Biochemist: An arginine juts from a loop beside the helices of this site, on a DUF1798 family protein from Piscibacillus halophilus. The binder is a nanobody, numbered sequentially rather than by an antibody scheme.

The target is: MRLTEEIKNRDLEEMHHRYFYERKFDRKNYDDFNLMKQEATPVFEKIEKWEEEANTHVHKLPIFPNQIKNTKDNIEIMILHSYFNDVRKKRFVELYQSVQYNLNLILDQ

The starting nanobody is: QVQLQESGGGLVEAGGSLRLSCLGSGLFSRLLAMGWFRQAPGKEREFVASISAIDGRKNYADSVKGRFTISRDNAKNTVYLQMSSLKPEDTAVYYCAGFFVGRPDVWGQGTQVTVSS

The predicted pose of the binder on its target:
Amino acid sequence: MRLTEEIKNRDLEEMHHRYFYERKFDRKNYDDFNLMKQEATPVFEKIEKWEEEANTHVHKLPIFPNQIKNTKDNIEIMILHSYFNDVRKKRFVELYQSVQYNLNLILDQ
Amino acid sequence: QVQLQESGGGLVEAGGSLRLSCLGSGLFSRLLAMGWFRQAPGKEREFVASISAIDGRKNYADSVKGRFTISRDNAKNTVYLQMSSLKPEDTAVYYCAGFFVGRPDVWGQGTQVTVSS
């Protein structure tokens, strides 16, 4: 699955970099919120397509359907936290590792 | 087509309370957040409160923190703003908004809140 590789190697790494090294956006600032929305829309759309593909092939994957949904939900949460930096570093790293684990299960097929 | 309709505005004395409702209709796929903004005469529209559809976080303008509470009924795409300890400075038209991924944001037509001293 090409989308799984893109999400793991490009989008997830961009979120990690943004969380640790870029400026914090303000949830209360409408300009910040709109900029986050404009930048993140392609990633939200990609994750939706990824979930559809993964569910279509779930019988051939080494994961359960609920792991697909949890992975999508965790990625969407990570997008927001990467911009707003409103979660502790430990929690962000836990989300990152959980998503990486599930994506690697799919890719090692 | 998504539509938002506010209700619950009116005239209230200072120190009083009011509950605004925002009823959503239509397809709410790709919703990121819903919120409340307000605009007093001669001023720019300002943020009041928001609630995320993704992680459930609530945020408030400093001027209303501790006095206003936002909540959402996910099953009905309805958002509420419970306002208490109202001040004349809270007088404004209050707008509900829905923010979406890859779709236009939607705004209600507004409901007037007037706080008399």
């Amino acid at each position: 699955m090409r989308l799984t590789e893109e999400i793991k190697n490009r989008d997830l790494e961009e979120m990690h970099h943004r969380y640790f090294y870029e400026r914090k956006f303000d949830r209360k600032n409408y300009d910040d919120f709109n900029l986050m929305k404009q930048e993140a829309t392609p990633v939200f759309e990609k994750i939706e397509k990824w979930e559809e593909e993964a569910n279509t092939h779930v019988h051939k994957l080494p994961i359960f359907p609920n792991q697909i949904k949890n992975t999508k939900d965790n990625i969407e949460i990570m997008i927001l936290h990467s911009y707003f930096n409103d979660v502790r570093k430990k929690r962000f790293v836990e989300l990152y590792q959980s998503v990486q684990y599930n994506l690697n299960l799919i890719l090692d097929q | 087509q998504v539509q938002l309709q506010e209700s619950g505005g009116g005239l209230v004395e200072a120190g009083g309370s009011l509950r605004l409702s925002c009823l959503g209709s239509g397809l709410f796929s790709r919703l990121l957040a819903m919120g409340w903004f307000r605009q007093a005469p001669g001023k720019e529209r300002e943020f009041v409160a928001s609630i995320s559809a993704i992680d459930g976080r609530k945020n408030y303008a400093d001027s209303v923190k501790g006095r206003f509470t936002i909540s959402r009924d996910n099953a009905k795409n309805t958002v509420y703003l419970q306002m208490s300890s109202l001040k004349p400075e809270d007088t404004a038209v209050y707008y509900c908004a829905g923010f979406f991924v890859g779709r236009p944001d939607v705004w209600g037509q507004g409901t007037q809140v007037t706080v008399s001293s």

Structural biologist: Every structure and binding effect here is computed, so however reasonable it sounds, none is measured. Each variant is compared with the reference, the best design so far.

Biochemist: Take V to H at position 101 in CDR3, where valine rests against the target's T41 and F44.

Structural biologist: The modelled interface deteriorates sharply, and no reliable pose emerges. Histidine is probably too large or polar for that patch.

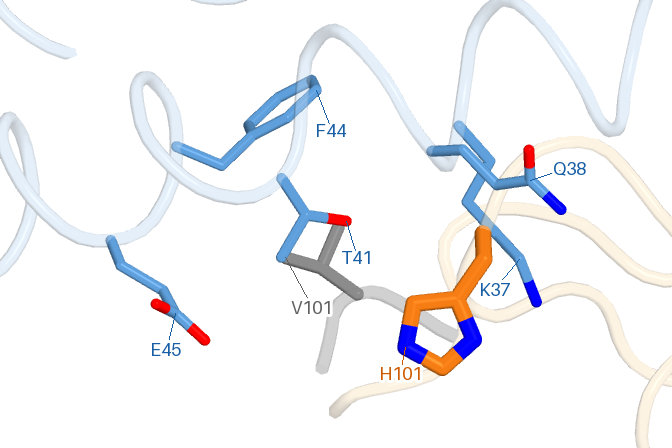
V to H at position 101 on the reference pose, near target T41 and F44, with the old side chain gray, the new orange and target residues blue. The close-ups each come from a single predicted structure, whose polar contacts are dashed; the text counts only contacts that most of the models share.

Biochemist: And D to G at position 105? That CDR3 aspartate forms a salt bridge with target K37.

Structural biologist: It is expected to hurt badly, and the nanobody's placement becomes uncertain. Glycine removes the charge and may also loosen the loop.

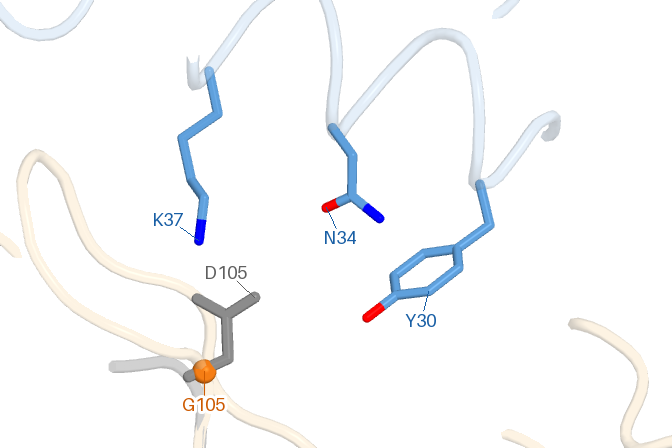
D to G at position 105 on the reference pose, near target Y30, N34 and K37.

Biochemist: In CDR2, D55 pairs with target R27. What about D to N at position 55?

Structural biologist: That is a far poorer predicted binder, without a dependable pose. Asparagine is similar in size but neutral, which suggests the charge matters.

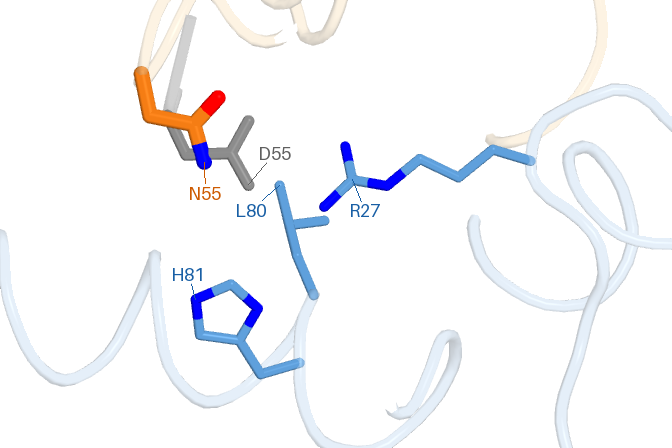
D to N at position 55 on the reference pose, near target R27, L80 and H81.

Biochemist: What about R to E at position 103 in CDR3, where arginine only grazes target K37?

Structural biologist: The modelled interface improves, and this becomes the reference. The backbone of E103 hydrogen-bonds to K37, while binder A33 now meets target F33 and binder D105 hydrogen-bonds to target Y30. An acid plausibly sits more comfortably near that lysine.

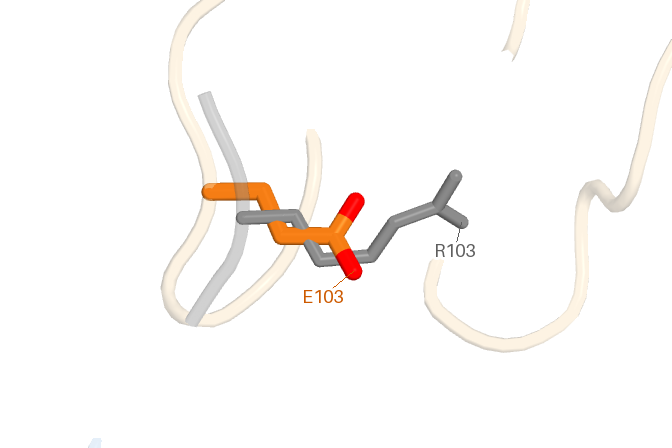
R to E at position 103, with no target residue close enough to draw.

Biochemist: Consider D to A at position 55 with P to L at position 104. The aspartate bridges to target R27, and the CDR3 proline brushes target K37.

Structural biologist: Together they are expected to hurt greatly, leaving no trustworthy pose. I suspect the missing charge, but this pair cannot apportion blame.

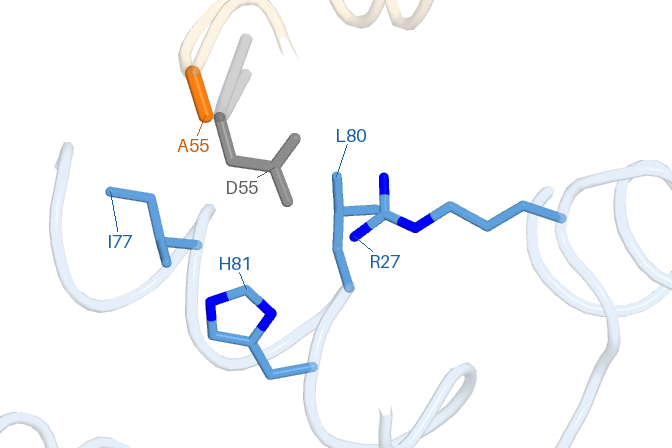
D to A at position 55 on the reference pose, near target R27, I77, L80 and H81.

Biochemist: And L to F at position 32 with P to E at position 104? The CDR1 leucine lies against target K37 and F44, while the proline skims K37.

Structural biologist: Predicted binding is much poorer, with no settled placement. The ring may crowd the helix, or losing proline may reshape CDR3.

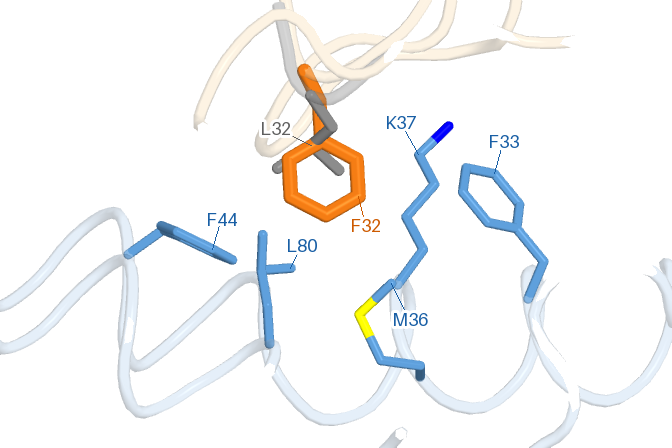
L to F at position 32, near target F33, K37 and F44.

Biochemist: How about N to K at position 59, where the CDR2 asparagine leans on target R27 and K28?

Structural biologist: The modelled interface deteriorates severely, and the pose is uncertain. Repulsion from those basic neighbours is the likely cause.

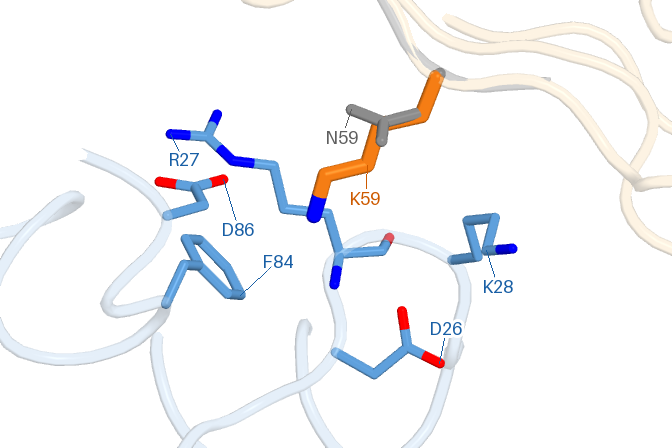
N to K at position 59 on the reference pose, near target R27, K28 and D86.

Biochemist: CDR2's I54 nestles against target E76, I77 and L80. What does I to R at position 54 do?

Structural biologist: It makes a far poorer predicted binder that cannot be placed reliably. Although E76 offers an opposite charge, this patch seems to need nonpolar packing.

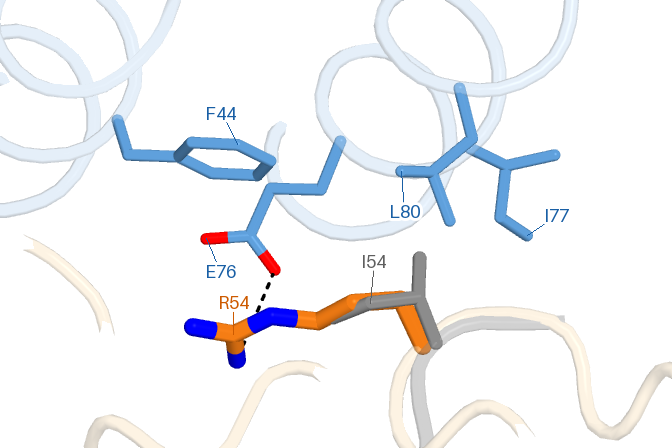
I to R at position 54, near target F44, E76, I77 and L80.

Biochemist: And R to F at position 30 in CDR1, where arginine forms salt bridges with target E45 and E48?

Structural biologist: That is expected to hurt heavily, and no convincing pose remains. A neutral ring presumably cannot replace those charge pairs.

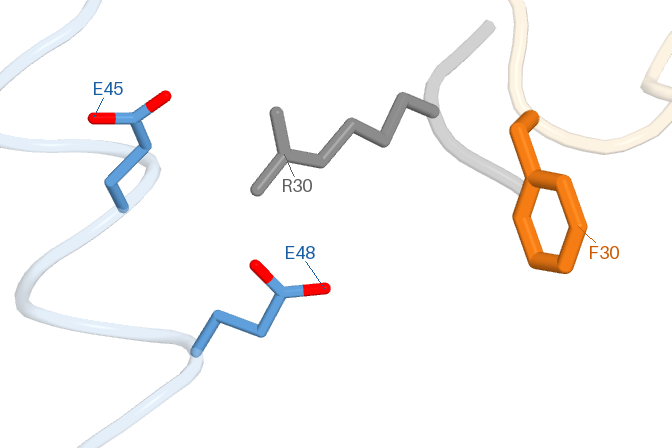
R to F at position 30 on the reference pose, near target E45 and E48.

Biochemist: What of I to T at position 54, the isoleucine touching target E76, I77 and L80?

Structural biologist: The modelled interface deteriorates greatly, with the placement unresolved. Threonine keeps the branching but probably offers too little hydrophobic surface.

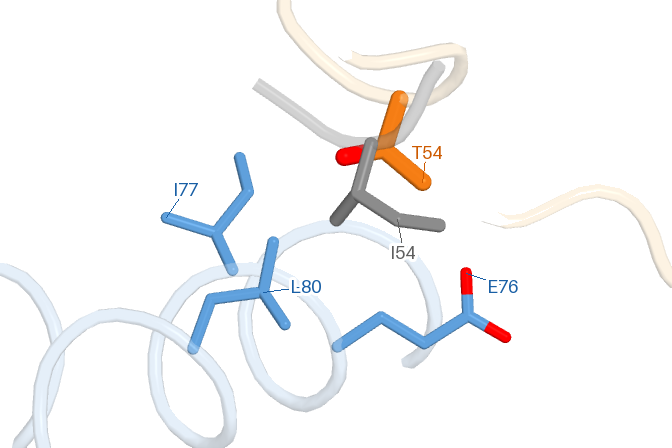
I to T at position 54 on the reference pose, near target E76, I77 and L80.

Biochemist: Suppose the partner of target R27 changes by D to S at position 55.

Structural biologist: The result is a much poorer predicted binder with no clear pose. A hydroxyl apparently cannot stand in for the carboxylate.

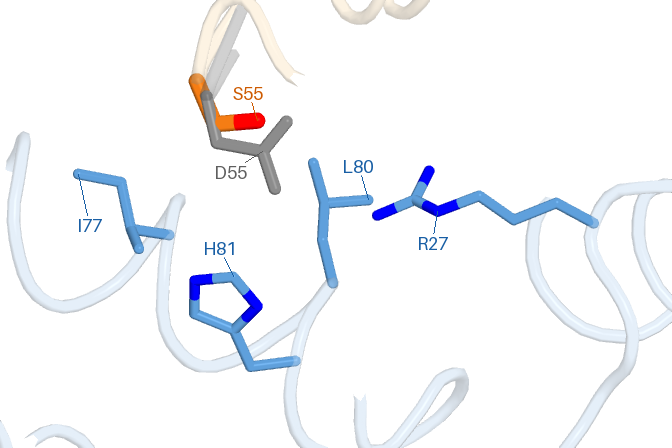
D to S at position 55, near target R27, I77, L80 and H81.

Biochemist: And D to A at position 55 alone, at that same salt bridge?

Structural biologist: It is expected to hurt badly even with binder P104 intact, again without a reliable pose. Asparagine, serine and alanine all point to a need for negative charge here.

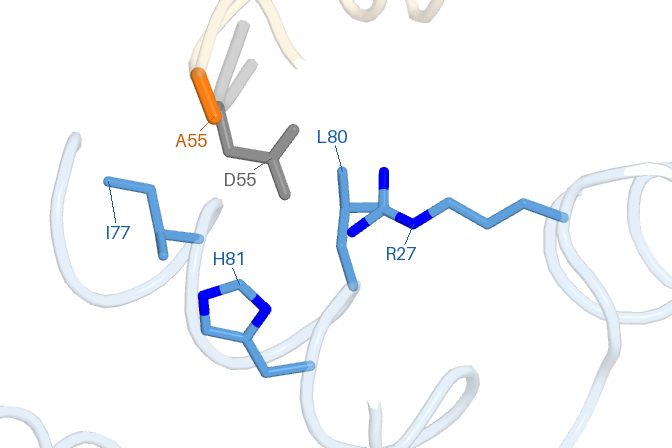
D to A at position 55 on the reference pose, beside target R27, I77, L80 and H81.

Biochemist: Take R to I at position 57 in CDR2. The arginine lies against target R27, a like charge, and holds target D86 through packing, a salt bridge and a hydrogen bond to its backbone.

Structural biologist: This is a better predicted binder and becomes the reference. Isoleucine keeps only the packing against R27, so relief from repulsion seems to outweigh the lost D86 contacts.

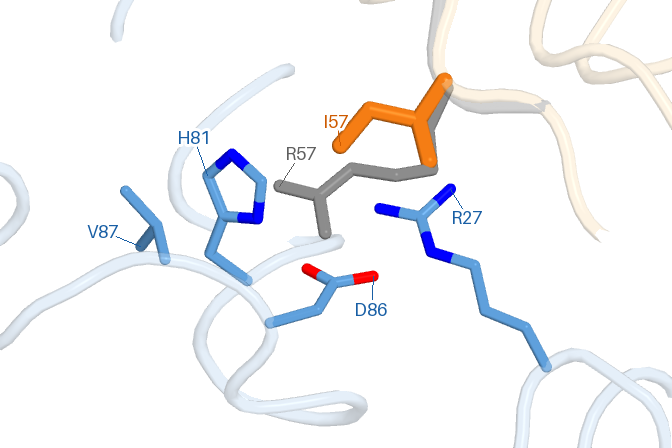
R to I at position 57, near target R27, H81, D86 and V87.

Biochemist: What about F to Y at position 99, the CDR3 ring against target Y30 and F33?

Structural biologist: The modelled interface deteriorates. Tyrosine touches the same rings, and binder K65 is no longer close to target K28. Those contacts do not explain the decline.

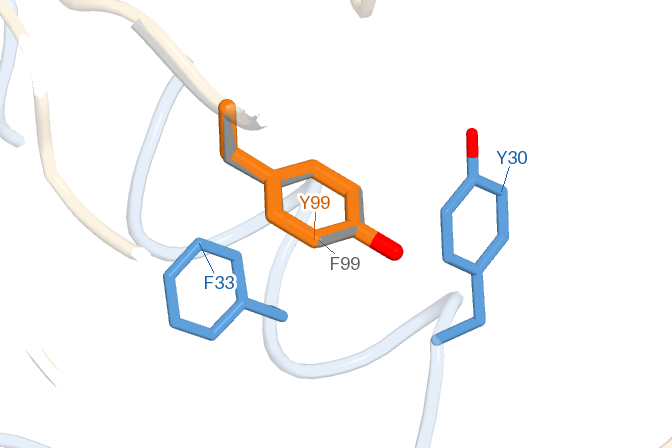
F to Y at position 99, near target Y30 and F33.

Biochemist: Consider R to N at position 30 with I to F at position 54. The arginine pairs with target E45 and E48, and the isoleucine contacts target E76, I77 and L80.

Structural biologist: Predicted binding is far poorer. The asparagine scarcely reaches E48, the phenylalanine trades I77 for target F44, and binder N59 leaves target K28. The lost salt bridges may well contribute, though neither edit is isolated.

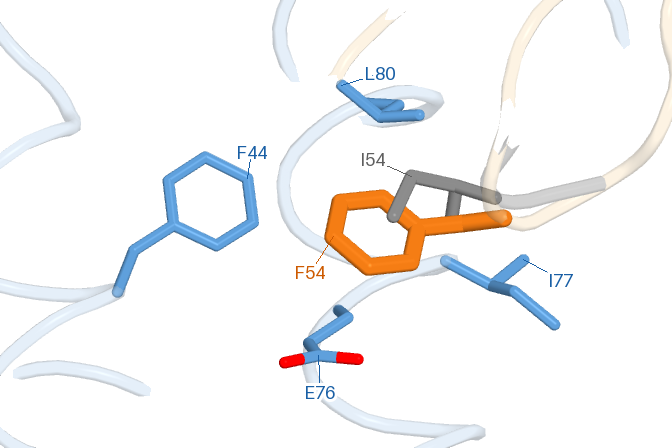
I to F at position 54, near target F44, E76, I77 and L80.

Biochemist: And D to N at position 105, where aspartate hydrogen-bonds to target Y30 and pairs with target K37?

Structural biologist: That is expected to hurt a great deal. Asparagine hydrogen-bonds to target Y30, N34 and K37, but the salt bridge is gone. Taken with the glycine variant, this suggests the charge is what counts.

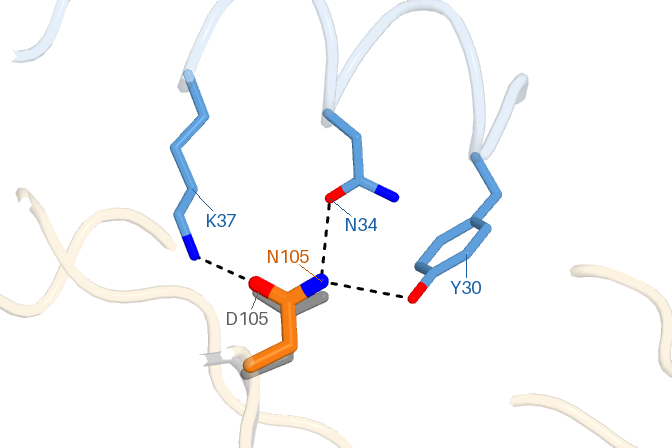
D to N at position 105, near target Y30, N34 and K37.

Biochemist: CDR2's S52 lightly touches target R27 and L80. How does S to D at position 52 fare?

Structural biologist: It is a poorer predicted binder, despite a new salt bridge to R27. Perhaps partly burying another acid near binder D55 costs more than the bridge returns.

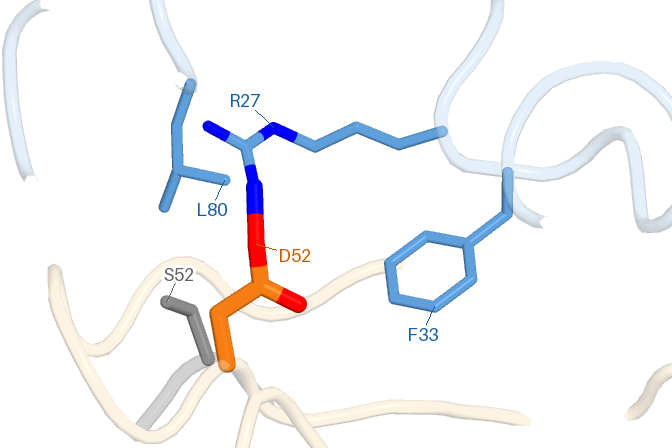
S to D at position 52, near target R27, F33 and L80.

Biochemist: What about S to A at position 52 with I to L at position 57? The serine grazes target R27 and L80, and the isoleucine rests on R27.

Structural biologist: The modelled interface deteriorates. Both new residues make only glancing contact, binder D55 loses its bridge to R27, and binder N59 slips off target K28. Either edit might unsettle CDR2.

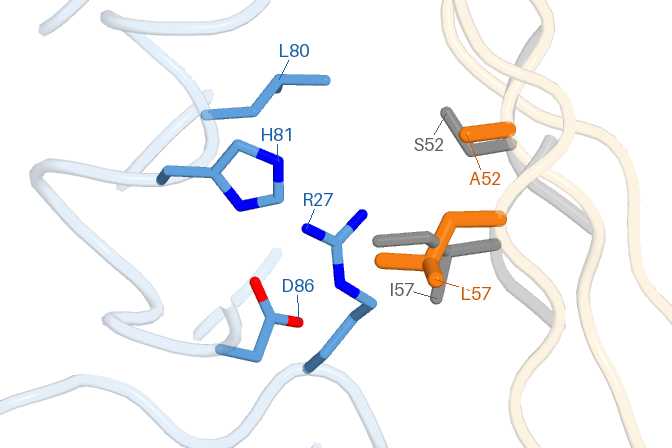
S to A at position 52 and I to L at position 57, near target R27, L80, H81 and D86.

Biochemist: And I to K at position 57 with K to I at position 58? The isoleucine sits against target R27, while its CDR2 neighbour has no consistent target contact.

Structural biologist: The pair is expected to help and is kept. Binder K57 packs against R27 and target D86 and regains the hydrogen bond to D86's backbone, while binder I58 has no steady partner. Lysine may be tolerated beside R27 better than arginine, or removing the adjacent charge may help, so neither edit gets sole credit.

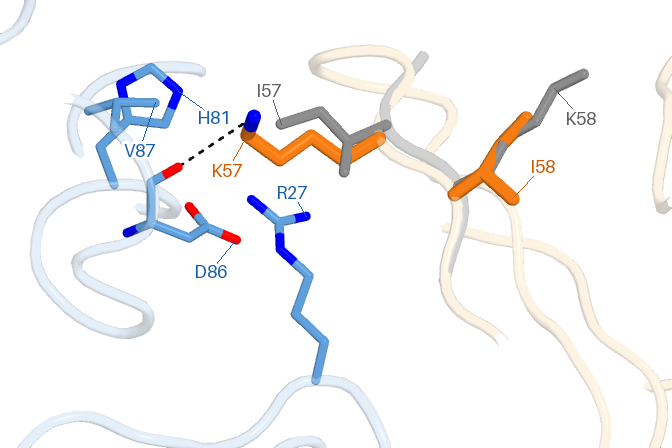
I to K at position 57 and K to I at position 58, near target R27, H81, D86 and V87.

Biochemist: Which design is best overall?

Structural biologist: That one, a far better predicted binder than the start. Its net edits are R to K at position 57, K to I at position 58 and R to E at position 103.

Its sequence is: QVQLQESGGGLVEAGGSLRLSCLGSGLFSRLLAMGWFRQAPGKEREFVASISAIDGKINYADSVKGRFTISRDNAKNTVYLQMSSLKPEDTAVYYCAGFFVGEPDVWGQGTQVTVSS

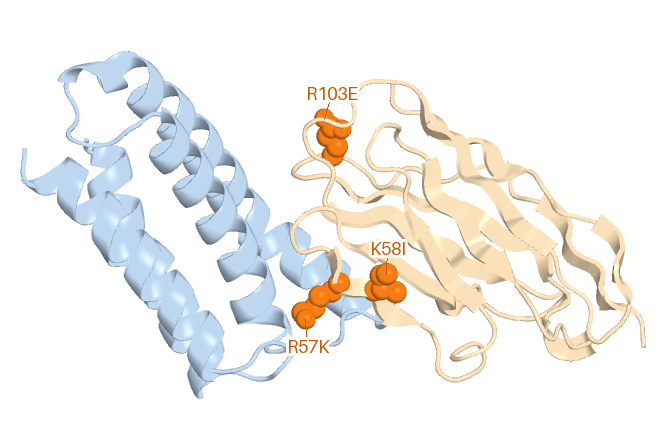
The whole final complex, with the target pale blue, the binder pale orange and side chains that differ from the start as orange spheres.

Biochemist: So what does this target want from a binder?

Structural biologist: The predictions favor matched charges: binder R30 against target E45 and E48, binder D55 against target R27, and binder D105 against target K37, with glutamate preferred to arginine at nearby position 103. They also favor closely fitted nonpolar side chains: binder I54 on target I77 and L80, binder V101 on target T41 and F44, and binder F99 on target Y30 and F33. At binder position 57 they prefer isoleucine to arginine, and lysine combined with I58 most of all.

They argue against neutralizing those three charged anchors, making the nonpolar contacts more polar, or putting lysine at binder position 59 beside the target's basic loop. Nor do they reward every added salt bridge, as aspartate at binder position 52 shows.